Designing a minibinder for an LXG domain

How can a small protein cover an oily surface without running afoul of the charges around it? That problem is posed by this LXG domain-containing protein from Eubacteriales, whose largely helical site mixes leucines, valines and phenylalanines with glutamates, lysine and arginine. Every structure and binding outcome here comes from computation, not experiment.

Target: MSDIIIVDEEFKAVVEQIKTEGKETDEAVQKLIDVFTRITEEVAVEGSVAENFKLLLEELSSLKGQFTDIYSEAGTVVAEFIEAIDKVDDFLY

Starting binder: MSLKELIDLVIDALEKAADDPGKFNVARLSSLIDVLKERREEASSPTAQKLLSIIIAGLEILKRFKEERSS

Folding the sequences together gives this model.
């Protein structure tokens, strides 16, 4: 356990960065929704253009939270990989 | 460039267009769409590909809107 602490700390930092990037990407998705909404209101889009933006915003809203989930799963896979390496090292050394 | 950085680039461009629609034009929209399409081909995640497709669709709608008003 402690013999891999230096490697573990580097991998733990990568895991946390992956999770942070997922959260920040979802925050950027929310900002994107807000900007598209503002454009539809301030540029006074009407008719089929306004309807198309409404549909686009509904699709975009369906992605909210998905990057946090995907990046958290990726971080979990990395953490599981580190644990597997630790177990192999214990067996071989 | 990360996906977040691409999204931030789009947000910045759209905010400038919202603040001063005359400064944002079809040529800039086309350039941004082209960059996003290229990055969509490079994306490894189906969710990232879907997000980029949605962003591209929104920019293409704005481009068509600007073209119709210019004619």
């Amino acid at each position: 356990m402690s013999d891999i602490i230096i490697v573990d700390e580097e991998f733990k930092a990568v895991v946390e960065q992956i999770k942070t990037e997922g959260k920040e990407t979802d925050e950027a998705v929310q900002k994107l929704i807000d900007v598209f909404t503002r454009i539809t209101e301030e540029v006074a889009v009407e008719g089929s253009v306004a309807e198309n933006f409404k549909l686009l915003l509904e699709e975009l809203s369906s992605l909210k939270g998905q990057f946090t989930d995907i990046y958290s799963e990726a971080g979990t896979v990395v953490a599981e990989f580190i644990e597997a390496i630790d177990k192999v090292d214990d067996f071989l050394y | 460039m990360s996906l977040k950085e691409l999204i931030d680039l789009v947000i910045d461009a759209l905010e400038k267009a919202a603040d001063d629609p005359g400064k944002f034009n079809v040529a800039r929209l086309s350039s941004l769409i082209d960059v996003l399409k290229e990055r969509r081909e490079e994306a490894s995640s189906p969710t990232a590909q879907k997000l980029l497709s949605i962003i591209i669709a929104g920019l293409e709608i704005l481009k068509r809107f600007k073209e119709e008003r210019s004619s």

The 71-residue binder meets the site with its first and third helices. Each variant mutates the best design so far, which is replaced only when beaten.

Binder Asp19 forms a salt bridge with target Arg38, and Leu51 rests on target Val29, Leu63 and Phe67. Would D19G with L51I tighten or loosen the grip? Loosen it, the prediction says, and no reliable pose emerges. Glycine cannot form the bridge, and isoleucine's early branch may fit poorly.

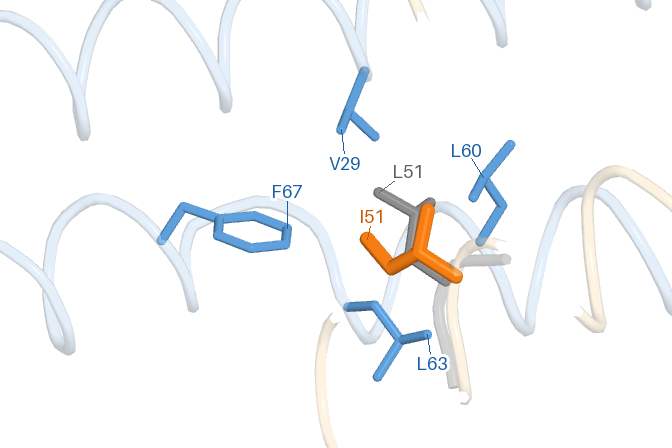
L51I beside target Val29, Leu63 and Phe67, with the old side chain gray, the new one orange and target residues blue. These views use one predicted model apiece and draw its polar contacts as dashes; a bond that most other predictions lack is treated as absent in the text.

Binder Lys4 touches target Glu24, and Ile55 touches target Leu32. How does K4T with I55V compare with the starting design? It is predicted to roughly match it. Thr4 hydrogen-bonds to target Thr25 and Val55 keeps its partner, while binder Leu3 leaves target Phe67. Gains and losses may cancel.

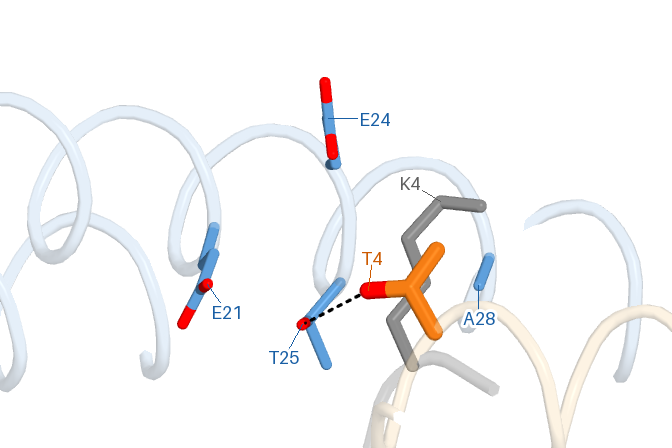
K4T near target Glu24 and Thr25.

Binder Lys50 lies against target Leu63, and Ile54 against target Leu56, Glu59 and Leu60. Does K50Q with I54R outperform the starting design? No, it is predicted to underperform, with no dependable placement. Arginine's charge may be unwelcome among the leucines, even with a glutamate nearby.

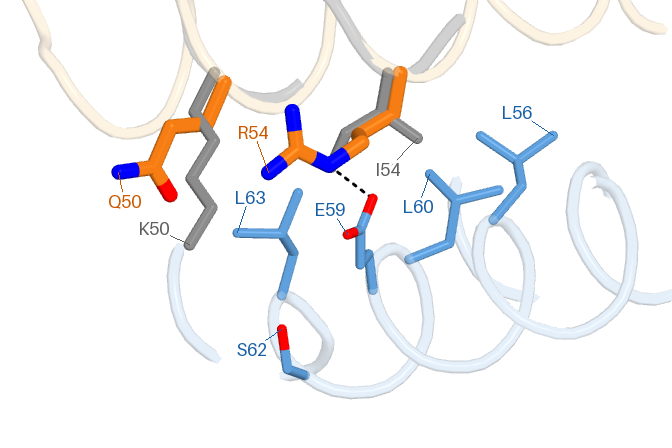
I54R and K50Q near target Leu56, Glu59, Leu60 and Leu63.

Binder Ile11 meets target Lys31 and Leu32, Leu51 sits by target Phe67, and Ala57 grazes target Leu56. Do I11L, L51A and A57L make a better binder? No, a far poorer one in the prediction, without a settled pose. Alanine at 51 plausibly leaves a hollow, though the other mutations may contribute.

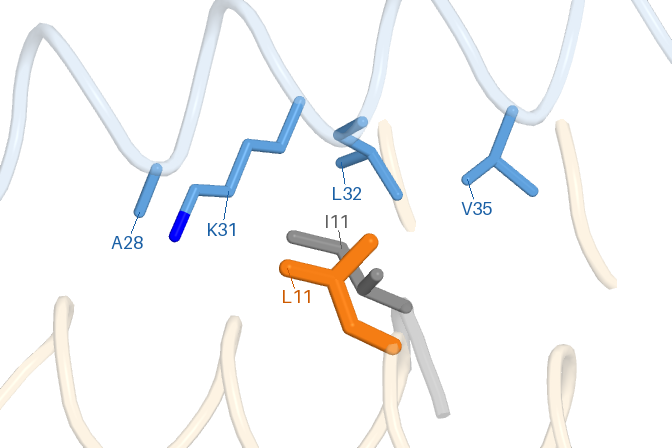
I11L near target Lys31 and Leu32.

Binder Ile54 covers target Leu56, Glu59 and Leu60, and Ile61 covers target Asn52 and Phe53. Would I54Y with I61F strengthen or weaken the hold? Neither, by the calculation. Tyr54 adds target Leu63 and Phe61 adds target Leu56, but binder Lys50 and Ala18 lose their contacts. The rings seem to fit without net benefit.

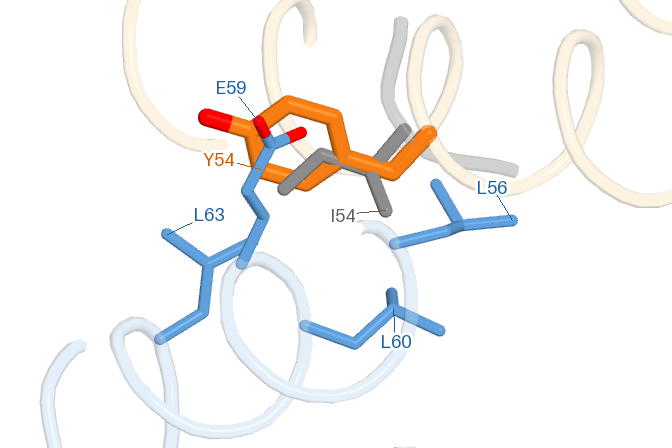
I54Y among target Leu56, Glu59, Leu60 and Leu63.

Return to binder Lys50, on target Leu63, and its neighbor Ile54. How does K50R with I54L compare? It is predicted to outperform the starting design and becomes the best design so far. Arg50 stays on target Leu63, while Leu54 keeps target Glu59 and Leu60 but leaves Leu56. These contacts do not explain the gain.

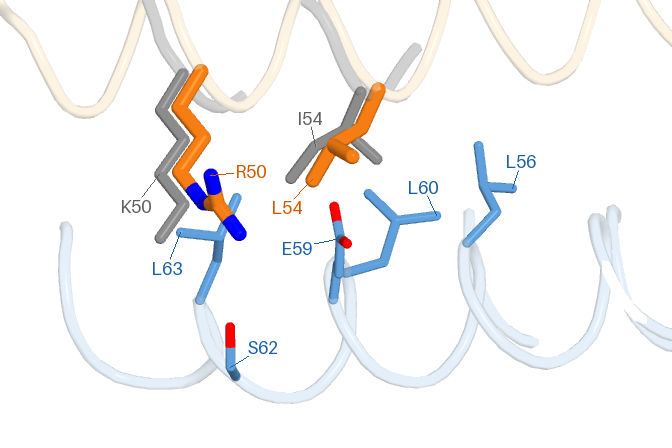
I54L and K50R near target Glu59, Leu60 and Leu63.

Binder Glu15 touches target Val35, and Arg50 touches target Leu63. Is it fair to expect E15R with R50A to beat the best design so far? No, predicted binding is far worse, and the pose is uncertain. Alanine probably cannot reach the leucine, and Arg15 may repel target Arg38.

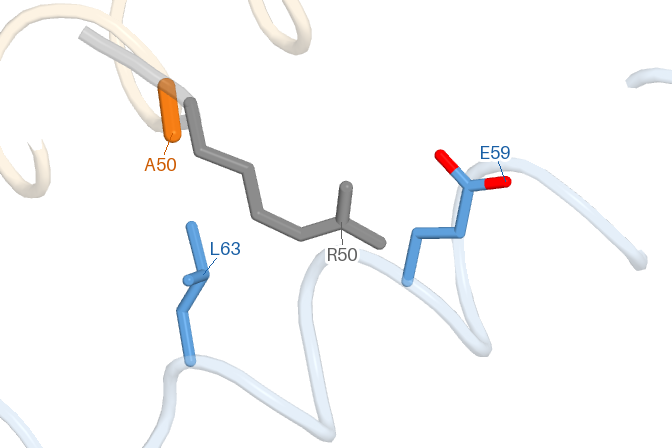
R50A near target Glu59 and Leu63.

Binder Leu3 contacts target Thr25 and Phe67, Glu15 contacts target Val35, Ala48 brushes target Phe67, and Leu51 lies against that same ring. Do L3I, E15Q, A48F and L51F give a better binder? No, the computed result is much poorer, with no trustworthy pose. The new phenylalanines may crowd each other and the target.

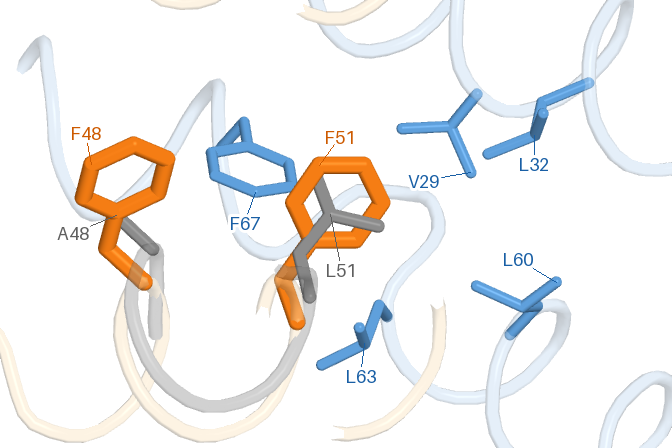
L51F and A48F near target Val29, Leu63 and Phe67.

Consider binder Leu3 and Glu15 again, along with Ile61 on target Phe53. Would L3M, E15W and I61D tighten or loosen the grip? The model has them loosening it. Met3 loses target Phe67, Trp15 adds target Arg38, and Asp61 hydrogen-bonds to target Asn52 but abandons Phe53. The additions apparently cannot repay the lost aromatic contacts.

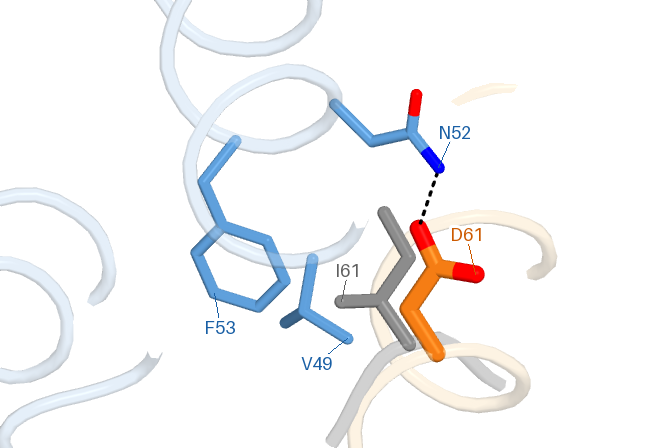
I61D near target Asn52 and Phe53.

Binder Ile7 meets target Ala28 and Leu32; Thr47, target Gln66, Phe67 and Ile70; Arg50, target Leu63; and Phe65, target Val43 and Val45. How do I7V, T47E, R50E and F65N fare together? They are predicted to underperform, leaving the placement unresolved. Glutamates likely suit neither the oily patch nor nearby target Glu59.

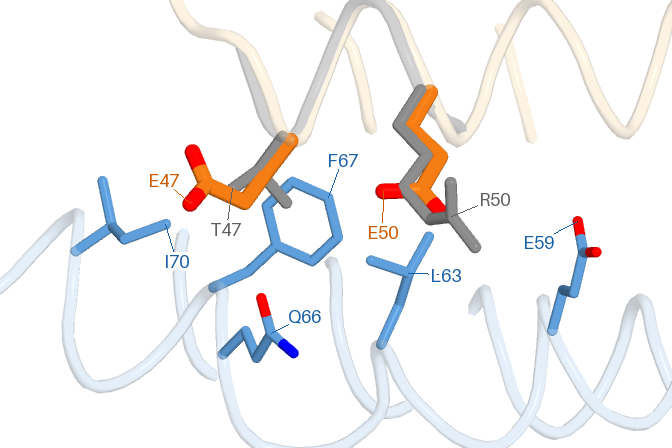
T47E and R50E near target Glu59, Leu63, Phe67 and Ile70.

Binder Leu14 covers target Val35, Phe36 and Ile39, and Leu62 covers target Phe36, Ile39 and Phe53. With Leu3 and Arg50 also changing, do L3Y, L14M, R50E and L62Y come out ahead? No, they are computed to fall behind. Met14 keeps its partners, but Tyr3 scarcely reaches the target and Glu50 sits near like-charged target Glu59. Tyr62 hydrogen-bonds to target Glu42 while leaving both phenylalanines. Repulsion and lost packing may share the blame.

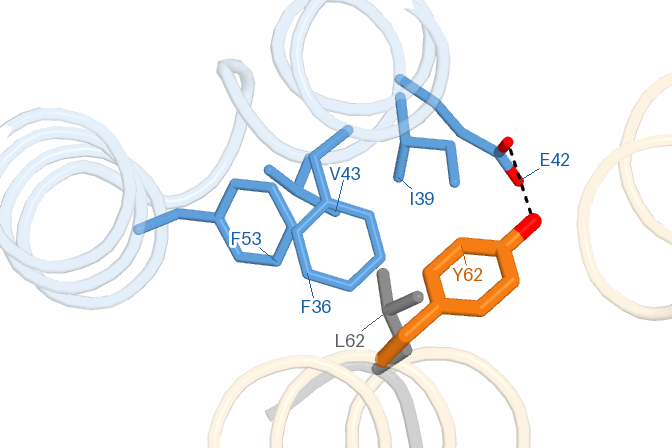
L62Y among target Phe36, Ile39, Glu42, Val43 and Phe53.

Does L62I alone, replacing that leucine on target Phe36, Ile39 and Phe53, make a better binder? No, the designs are predicted to be on par. Isoleucine keeps the same partners, suggesting that either shape serves. Leucine stays.

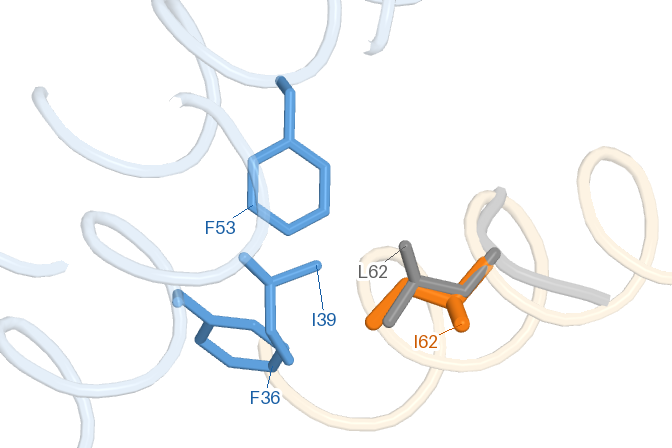
L62I beside target Phe36, Ile39 and Phe53.

Binder Ser45, in a loop, has no consistent target contact. Would S45M tighten or loosen the grip? Tighten it, the prediction says, making this the best design so far. Met45 reaches target Phe67 and Tyr71. As the only mutation it earns the credit, probably because its flexible, nonpolar chain covers aromatic surface that serine could not.

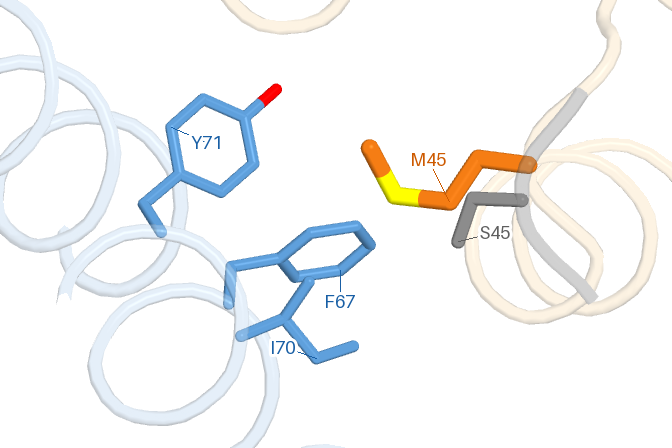
S45M near target Phe67, Ile70 and Tyr71.

Binder Lys4 touches target Glu24, and Leu59 touches target Phe36. How does K4R with L59E compare with the best design so far? It is predicted to underperform badly, with no convincing pose. Arginine preserves the positive charge, so the likelier cause is glutamate against an aromatic ring.

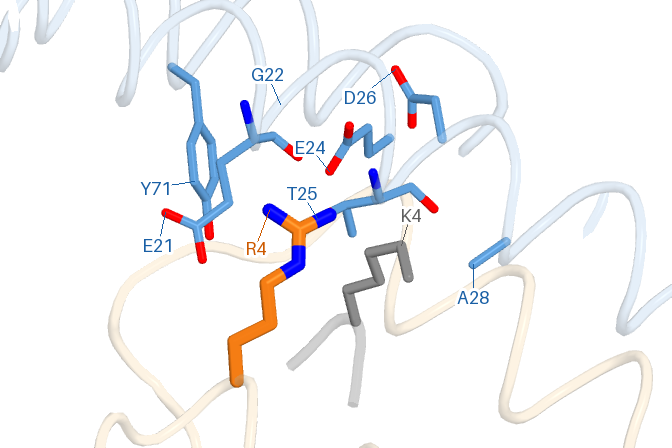
K4R laid onto the earlier design's pose, near target Glu21, Glu24 and Thr25.

Binder Ile11 lies on target Lys31 and Leu32, Ile61 on target Phe53, and Phe65 on target Val43 and Val45. Can we say that I11V, I61L and F65H outperform the best design so far? Yes, in the prediction, and all are carried forward. Val11 and His65 keep their partners, and Leu61 adds target Asn52. Binder Ala18 regains target Arg38, while Ile7 loses target Leu32 and Leu59 loses target Phe36. The helices may seat better, but no single cause is evident.

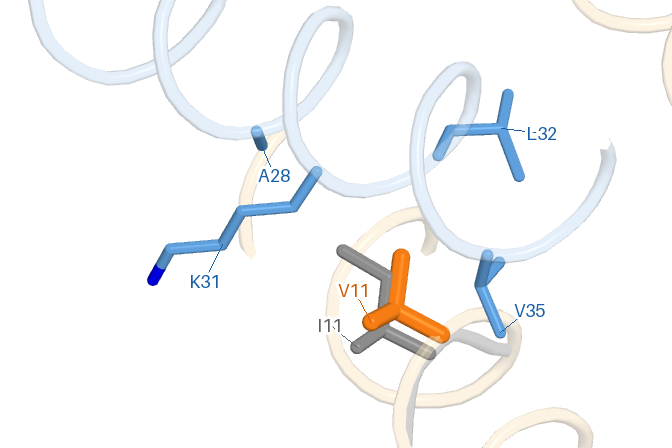
I11V near target Lys31 and Leu32.

Binder Lys4 now meets target Glu24 and Thr25, Ile7 meets target Ala28, and binder Ala17 and Asn25 make no lasting contact. Do K4R, I7V, A17F and N25T yield a better binder? Yes, by the calculation, and they are kept. Arg4 forms a salt bridge with target Glu24, Phe17 covers target Ile39 and Val43, Val7 keeps its partner, and binder Thr25 remains uninvolved. Binder Leu61 and Arg64 gain target Val49, while Leu3 loses target Thr25. The bridge and ring are plausible contributors, though neither is tested alone.

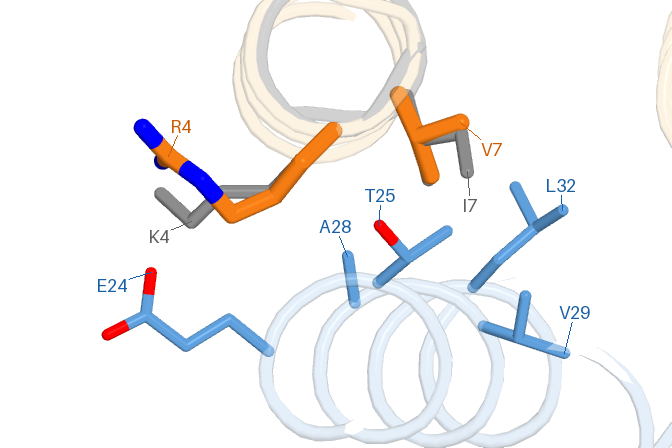
K4R and I7V near target Glu24, Thr25 and Ala28.

This last variant is the overall best, with a confidently modelled interface and predicted binding far better than at the start.

Final binder: MSLRELVDLVVDALEKFADDPGKFTVARLSSLIDVLKERREEASMPTAQRLLSLIIAGLELLKRHKEERSS

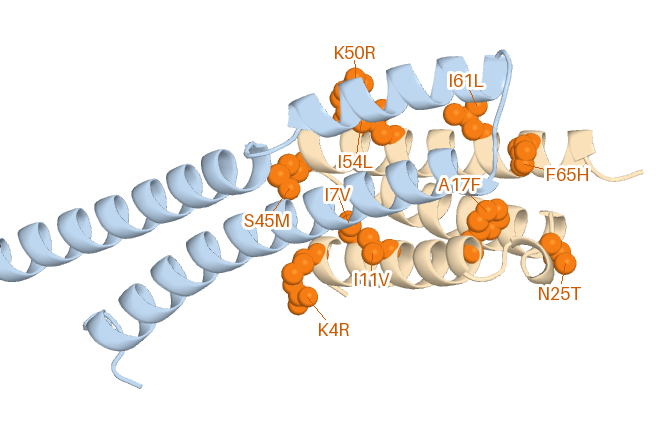
The final complex, with the target pale blue, the binder pale orange and side chains that differ from the start as orange spheres.

What does this target want? The predictions favor a nonpolar core of binder Val11, Leu14, Leu51, Leu54, Ile55, Leu61 and leucine or isoleucine at 62, covering the target's leucines and phenylalanines. They favor extending it with Met45 toward target Phe67 and Tyr71, and possibly with Phe17 toward target Ile39 and Val43. Histidine serves at binder position 65, where it finally hydrogen-bonds to the backbone of target Val43. Around the edge, the favored design pairs binder Arg4, Asp19 and Arg50 with target Glu24, Arg38 and Glu59, respectively.

The predictions argue against charges at binder positions 54, 59 and 61, glutamate or alanine at 50, replacing Leu51, and trading nonpolar packing for a hydrogen bond. Each of these warnings rests on combined mutations and is therefore tentative.